Shaping a minibinder against the spore protease YyaC

The target is the clostridial spore protease YyaC, or possibly one domain of it: MDNSSKTFYYQRDSHIILAEYLTRNIKGNCLVFCIGTDRYIGDCLGPLTGTFLSKMDLNIPVFGTLDNPIHAMNLVKHMYEIRKIYPKHKIIAVDACLGNNDSIGSIQIKKGPIHPGKGVGKRLPPVGDISIVGVVDSSEAGEFLHMHNIRLSLVMKMAEVITRGIYIAFK

The starting design is a minibinder of 82 residues: MSEEEKRRFLEEVLERLESILKNKFDPEEVEDVITKLLTFIINHYDDEELFEIAAAVNFSDDEKKQKKLIKKLIKRIKKILQ

Backbone model:
Amino acid sequence: MDNSSKTFYYQRDSHIILAEYLTRNIKGNCLVFCIGTDRYIGDCLGPLTGTFLSKMDLNIPVFGTLDNPIHAMNLVKHMYEIRKIYPKHKIIAVDACLGNNDSIGSIQIKKGPIHPGKGVGKRLPPVGDISIVGVVDSSEAGEFLHMHNIRLSLVMKMAEVITRGIYIAFK
Amino acid sequence: MSEEEKRRFLEEVLERLESILKNKFDPEEVEDVITKLLTFIINHYDDEELFEIAAAVNFSDDEKKQKKLIKKLIKRIKKILQ
Repeated sequence: MDNSSKTFYYQRDSHIILAEYLTRNIKGNCLVFCIGTDRYIGDCLGPLTGTFLSKMDLNIPVFGTLDNPIHAMNLVKHMYEIRKIYPKHKIIAVDACLGNNDSIGSIQIKKGPIHPGKGVGKRLPPVGDISIVGVVDSSEAGEFLHMHNIRLSLVMKMAEVITRGIYIAFK
Repeated sequence: MSEEEKRRFLEEVLERLESILKNKFDPEEVEDVITKLLTFIINHYDDEELFEIAAAVNFSDDEKKQKKLIKKLIKRIKKILQ
């Protein structure tokens, strides 16, 4: 398999594609780091995923939920604290982004970090050894997620796929 | 990172921070060096005081406040390197 993979939330095997990528590329301890808030629907992919995972019987740490969101203002401190506790764990970062119109609803998984901070115009440390990024709308409508009208049903379905993929990989 | 590599990284950061204060203040250089320092602290060098000062620079938009914090950062790094 390549360094990256792409699937769409509406494909029957989307969660399996994610699960197989994860099991192939993570061989030891890991944790899930979900970025975003529920202040804007397009930005809640991460915390929805984290909330769903927190309700599952998984033996891996999960950070970033609707109740305890990780966002640009607290991300650096959370990363510092998490690395003190889990210095060797692989980090699976989950976030939403904008992309090409034909990529809306895609879930992209790759080796390498997410580069957060675009939404607040700040440069932040990169996050993650594996990144899962959902394209929630087209970048043509605006540069920032808060400028977009995005249906919660789309984000929920994408979060469900990501959650199932992670669950199957590490159950 | 070896202890020698950590020391050399901090020496490089120190030189860049001192240059920022001596020359025309360049916000892009501040962002680059501070982001790299934060990445280093998070992954390789647990020092709470260093972290708190670097994080404060990162979240400030005020040049005067950033300069004051960078002076504190230089002082802390010099103490570590003694």

The site on the target has a helical face, bearing V76, K77, M79, Y80, R83 and K84, and a loop running from K122 to G128, with the strand residue I91 nearby. It mixes nonpolar surface with positively charged side chains. The binder meets it with helices 2 and 3 and the loop joining them. Its L38, I41, I42 and F51 lie against the helical face, while E31, D32, T35 and N58 engage the target loop.

Every structure and binding effect described here is computed, not measured. Each candidate is built on, and compared with, the best design so far, called the template.

Introducing D32L/L38F/N58S into the binder sharply decreases its predicted affinity. In the template, D32 forms a salt bridge with target R123, L38 rests on V76, and N58 hydrogen-bonds to the loop at K122 and R123. Leucine cannot form that bridge, phenylalanine needs more room, and serine has less reach. The candidate cannot be placed reliably on the target, and the loss cannot be assigned to any one mutation.

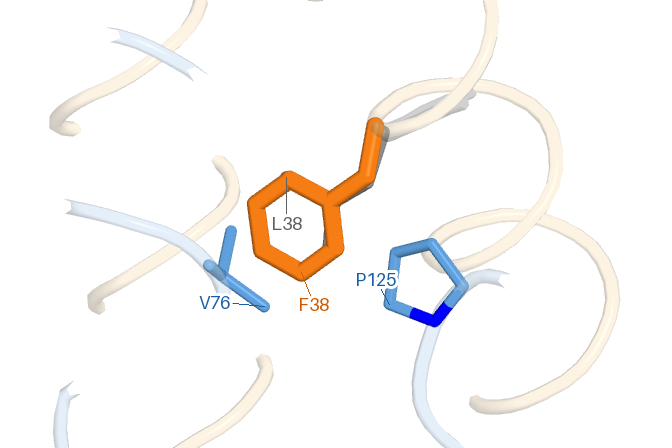
L38F beside target V76 and P125, with the old side chain in gray, the new one in orange and target residues in blue. Each close-up shows one of several predicted models, with close polar atoms joined by dashes; only those that persist from model to model count as bonds in the text.

The binder bearing E31R is predicted to underperform the template. E31, on helix 2, lies against target R123, whereas the arginine only grazes G121 and R123. Reversing the charge next to a basic loop probably turns attraction into repulsion.

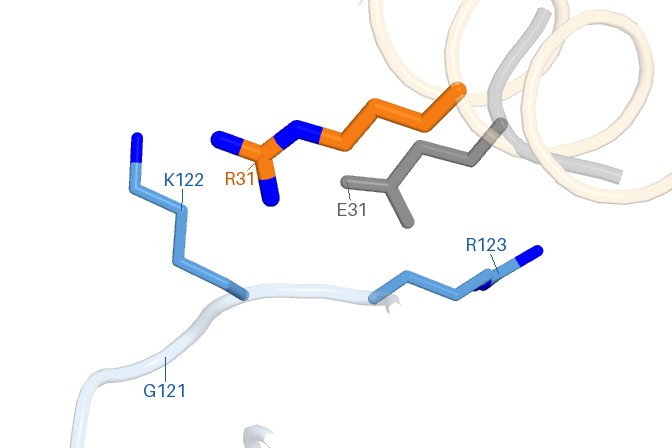
E31R with target G121, K122 and R123.

Once T39F/N43Y/E48A is made, the binder is expected to grip the target far more loosely. In the template, T39 brushes target P125 and P126, N43 brushes R83, and the backbone of E48 hydrogen-bonds to Y80. The candidate adds aromatic bulk on neighboring turns of helix 2 and removes an acid from helix 3. Its modelled position is too uncertain to show which change matters.

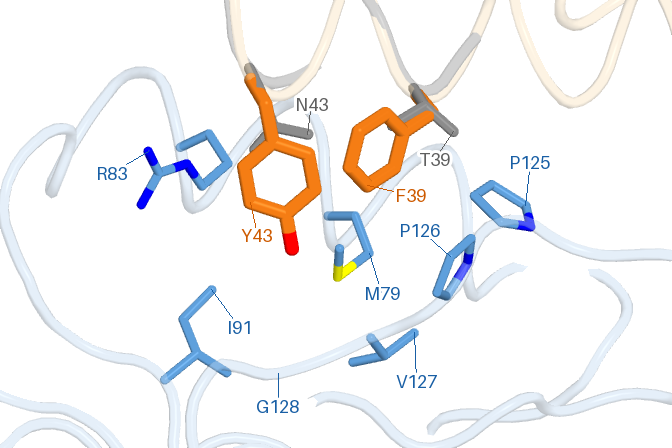
N43Y and T39F near target M79, R83, I91 and the P125 to G128 stretch.

Predicted binding after N58H is about the same. Histidine keeps the hydrogen bonds that asparagine makes from helix 3, to target K122 through its own backbone and to the backbone of R123. Either side chain can donate a hydrogen bond, which may explain the tolerance. Binder E28 gains a salt bridge with R123 without evident benefit, and the template keeps N58.

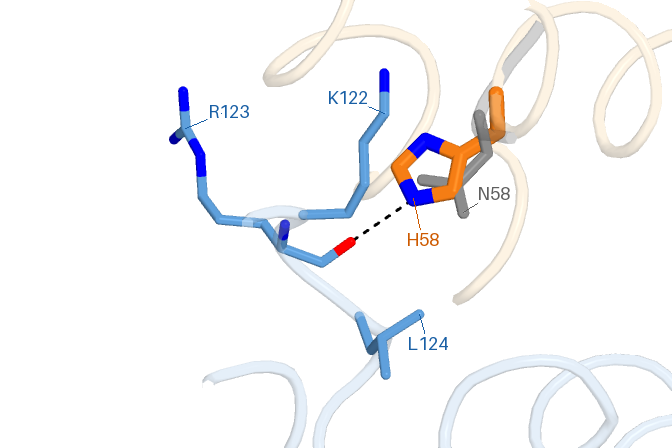
N58H alongside target K122, R123 and L124.

With E48D introduced, the predicted affinity holds roughly steady. The shorter acid keeps the backbone hydrogen bond to target Y80, and adds a side-chain bond to Y80 and a salt bridge with K84. Nearby, binder D47 gains a backbone bond to Y80 while D46 stops packing against it. New polar contacts need not improve binding, since they compete with water. The mutation is not kept.

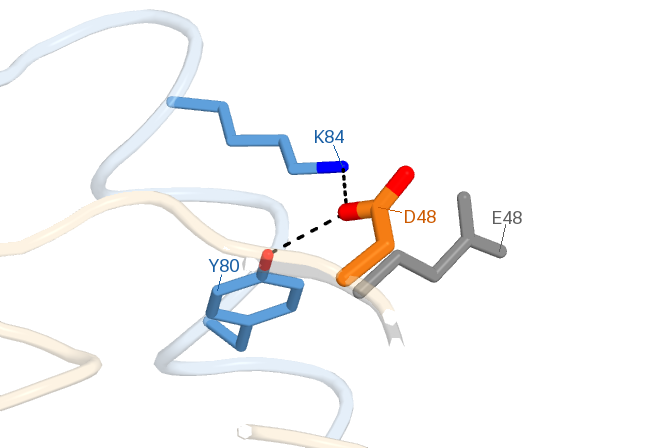
E48D with target Y80 and K84.

D32V/F51Q/F59K, applied to the template, yields a much looser binder in the prediction, with no dependable bound arrangement. It removes the acid paired with target R123, the ring spanning V76, K77 and Y80, and the ring resting on M73. It also brings a lysine toward an already basic site. Any of these could be costly, and this candidate does not separate them.

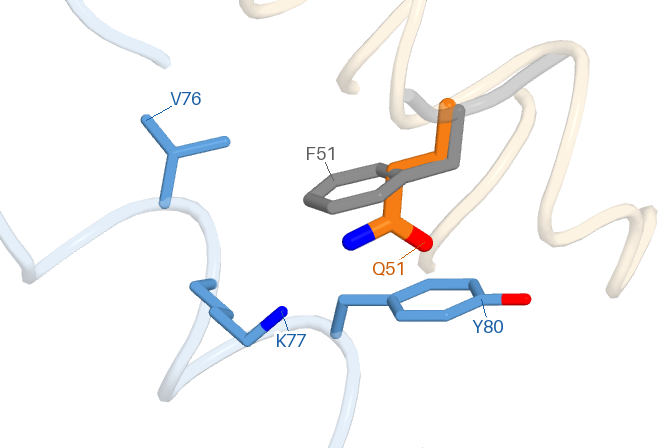
F51Q, laid onto the template's pose, with target V76, K77 and Y80.

Introducing E31I decreases the predicted affinity. Isoleucine still lies against target R123, and binder E28 picks up a salt bridge to that arginine, so the contacts alone do not explain the decline. Taken with E31R, however, the result suggests that the negative charge at position 31 is useful beside this loop.

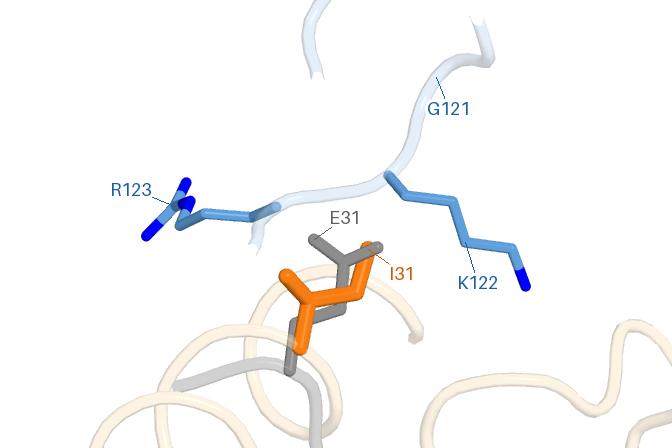
E31I with target G121, K122 and R123.

The binder bearing T35V is predicted to outperform the template. Threonine, on helix 2, contacts target R123, while valine reaches L124 as well. The two side chains have nearly the same shape, but valine carries a methyl group in place of the hydroxyl. That probably suits the leucine and the hydrocarbon stem of the arginine without demanding more space. This candidate becomes the template.

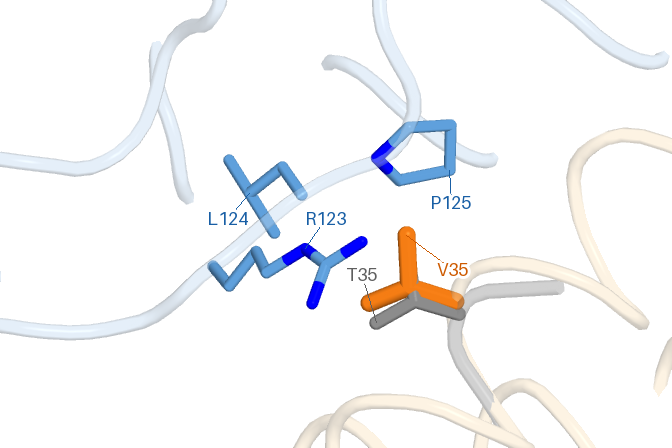
T35V against target R123, L124 and P125.

Once V35F is made, the binder is expected to hold the target much more loosely. The ring extends the contact from target R123 and L124 to P125 and P126, but the interface suffers elsewhere. Binder L38 loses its packing on P125, D46 its packing on Y80, and N58 its hydrogen bond to the R123 backbone. The likely reading is that position 35 has room for only a small side chain, and a large one unseats its neighbors. V35 stays.

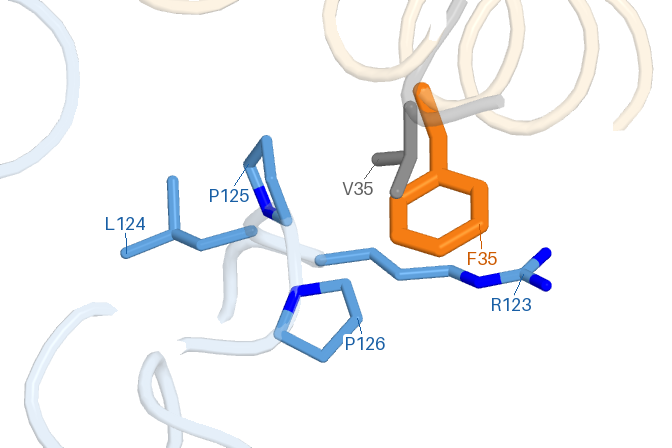
V35F against the target loop from R123 to P126.

Predicted binding after F51W is far weaker. From helix 3, tryptophan touches the same target residues as phenylalanine: V76, K77 and Y80. Yet binder L38 comes away from V76, D46 no longer packs against Y80, and a salt bridge between binder E52 and target K77 disappears. The larger ring appears to disturb the fit around it.

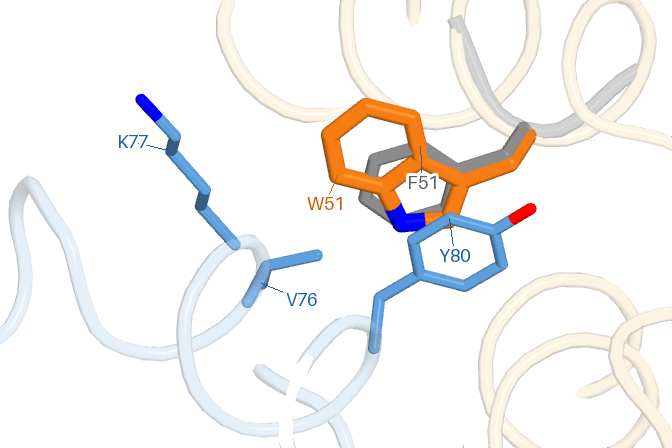
F51W over target V76, K77 and Y80.

With I42V introduced, the predicted affinity falls steeply. I42, on helix 2, spans the two parts of the site, touching target M79, Y80 and R83 on the helix and P125 on the loop. Valine, one carbon shorter, keeps the helical contacts but misses P125. So large a penalty for so small a change suggests that this space needs to be filled closely.

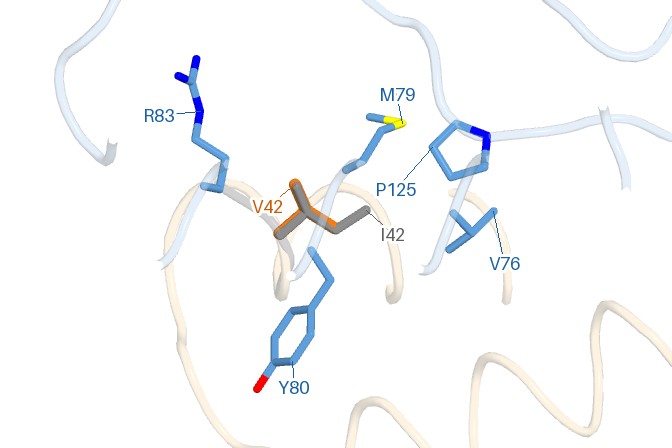
I42V among target V76, M79, Y80, R83 and P125.

D46P, applied to the template, yields a tighter predicted binder. D46, in the loop between helices 2 and 3, hydrogen-bonds to target Y80 and lies against Y80 and K84. Proline only skims those residues, but its neighbors take over: D47 bonds to Y80 through its backbone, and E48 gains a side-chain hydrogen bond and packing there. Proline restricts the backbone, so it may hold the loop in a shape that presents these groups well. D46P joins T35V in the template.

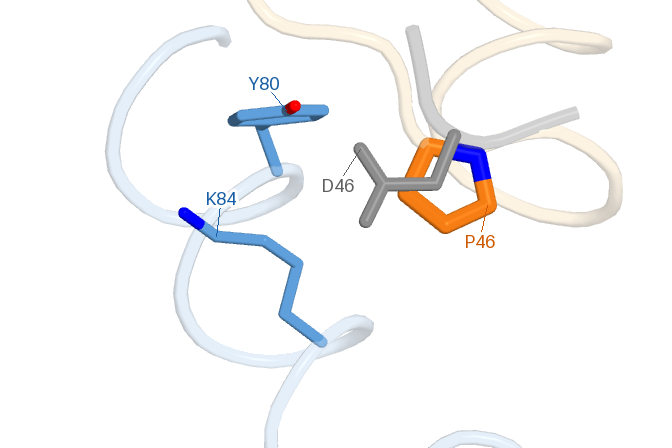
D46P near target Y80 and K84.

Introducing E48I decreases the predicted affinity. In the current template, E48 hydrogen-bonds to target Y80 and forms a salt bridge with K84, though it also sits close to the like-charged E81. Isoleucine keeps the backbone bond and the packing on Y80 but gives up the side-chain polar contacts. Their loss apparently outweighs any relief from E81, in keeping with the earlier tolerance of aspartate here.

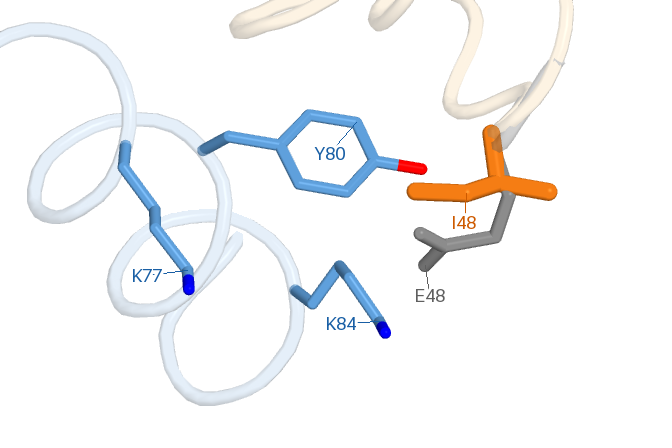
E48I with target K77, Y80 and K84.

The binder bearing E31A/T39I/D47F is predicted to underperform the template by a wide margin. In the template, E31 lies against target R123 and hydrogen-bonds to its backbone, T39 lightly touches P125 and P126, and the D47 backbone bonds to Y80. The candidate finds no convincing placement. Losing the acid at 31 fits the earlier declines there, but the added bulk at 39 or 47 could equally be responsible.

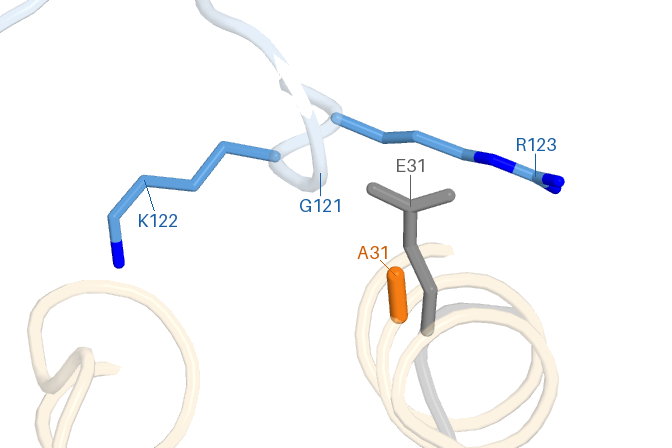
E31A with target G121, K122 and R123.

Once N43Y/E48D/F59E is made, the binder is expected to grip the target more tightly. Where N43 hydrogen-bonds to target R83, tyrosine lies against M79 and R83 and bonds to the backbone of P126, linking helix and loop. D48 preserves the hydrogen bonds to Y80 and the salt bridge with K84, and no longer shows the close approach to E81. E59 gives up the phenylalanine's packing on M73 and V76 and just brushes K122. Binder L38 also loses contact with P125, and N58 its bond to the R123 backbone.

The tyrosine is a plausible source of the gain, but it is never tested alone, and E48D is neutral only on an earlier template, so the credit belongs to the set. The result does show that N43Y, also present in the unsuccessful T39F/N43Y/E48A, can be accommodated. All three mutations are carried forward.

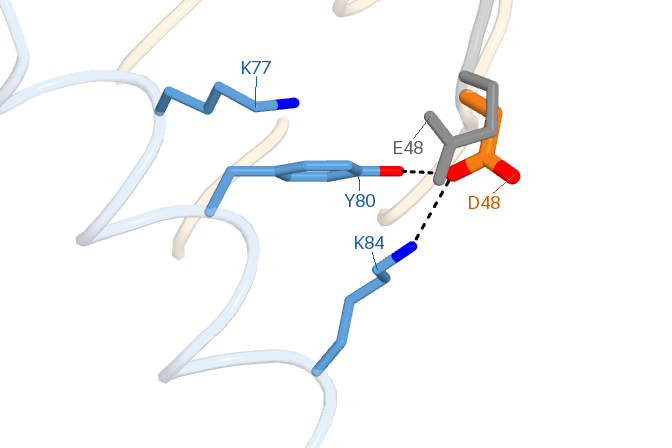
E48D with target K77, Y80 and K84.

The best design overall carries T35V/N43Y/D46P/E48D/F59E. Its interface is modelled with confidence, and it is predicted to bind far better than the start.

Its sequence is: MSEEEKRRFLEEVLERLESILKNKFDPEEVEDVIVKLLTFIIYHYPDDELFEIAAAVNESDDEKKQKKLIKKLIKRIKKILQ

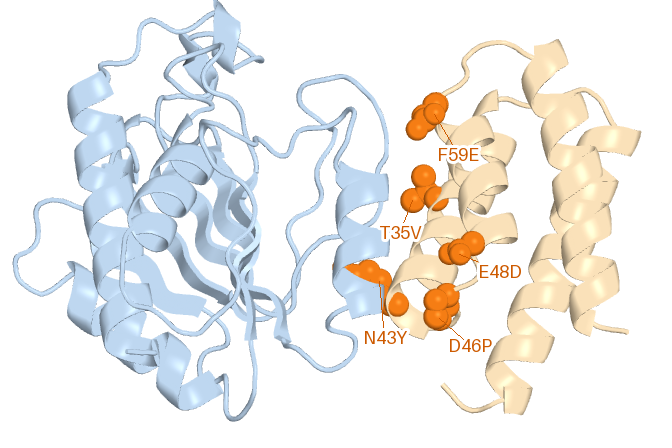
The whole final complex, with the target in pale blue, the binder in pale orange and side chains that differ from the start as orange spheres.

For this target, the predictions favor a closely fitted nonpolar center. Binder I42 reaches both the helical face and P125, while F51 covers V76, K77 and Y80, flanked by L38 and I41. Position 35 does best with a small nonpolar side chain against R123. Size matters in both directions: shortening I42, or enlarging V35 or F51, is heavily penalized.

Around that center, the predictions favor acids facing the target's basic residues: glutamate at 31 beside R123, and aspartate or glutamate at 48 beside Y80 and K84. Basic or nonpolar replacements at 31, and a nonpolar one at 48, are best avoided. D32 keeps its salt bridge with R123, though it is never changed alone. Proline is favored at 46, where it appears to help its neighbors engage Y80, and position 58 accepts asparagine or histidine. Tyrosine at 43 and glutamate at 59 are supported only in combination with D48.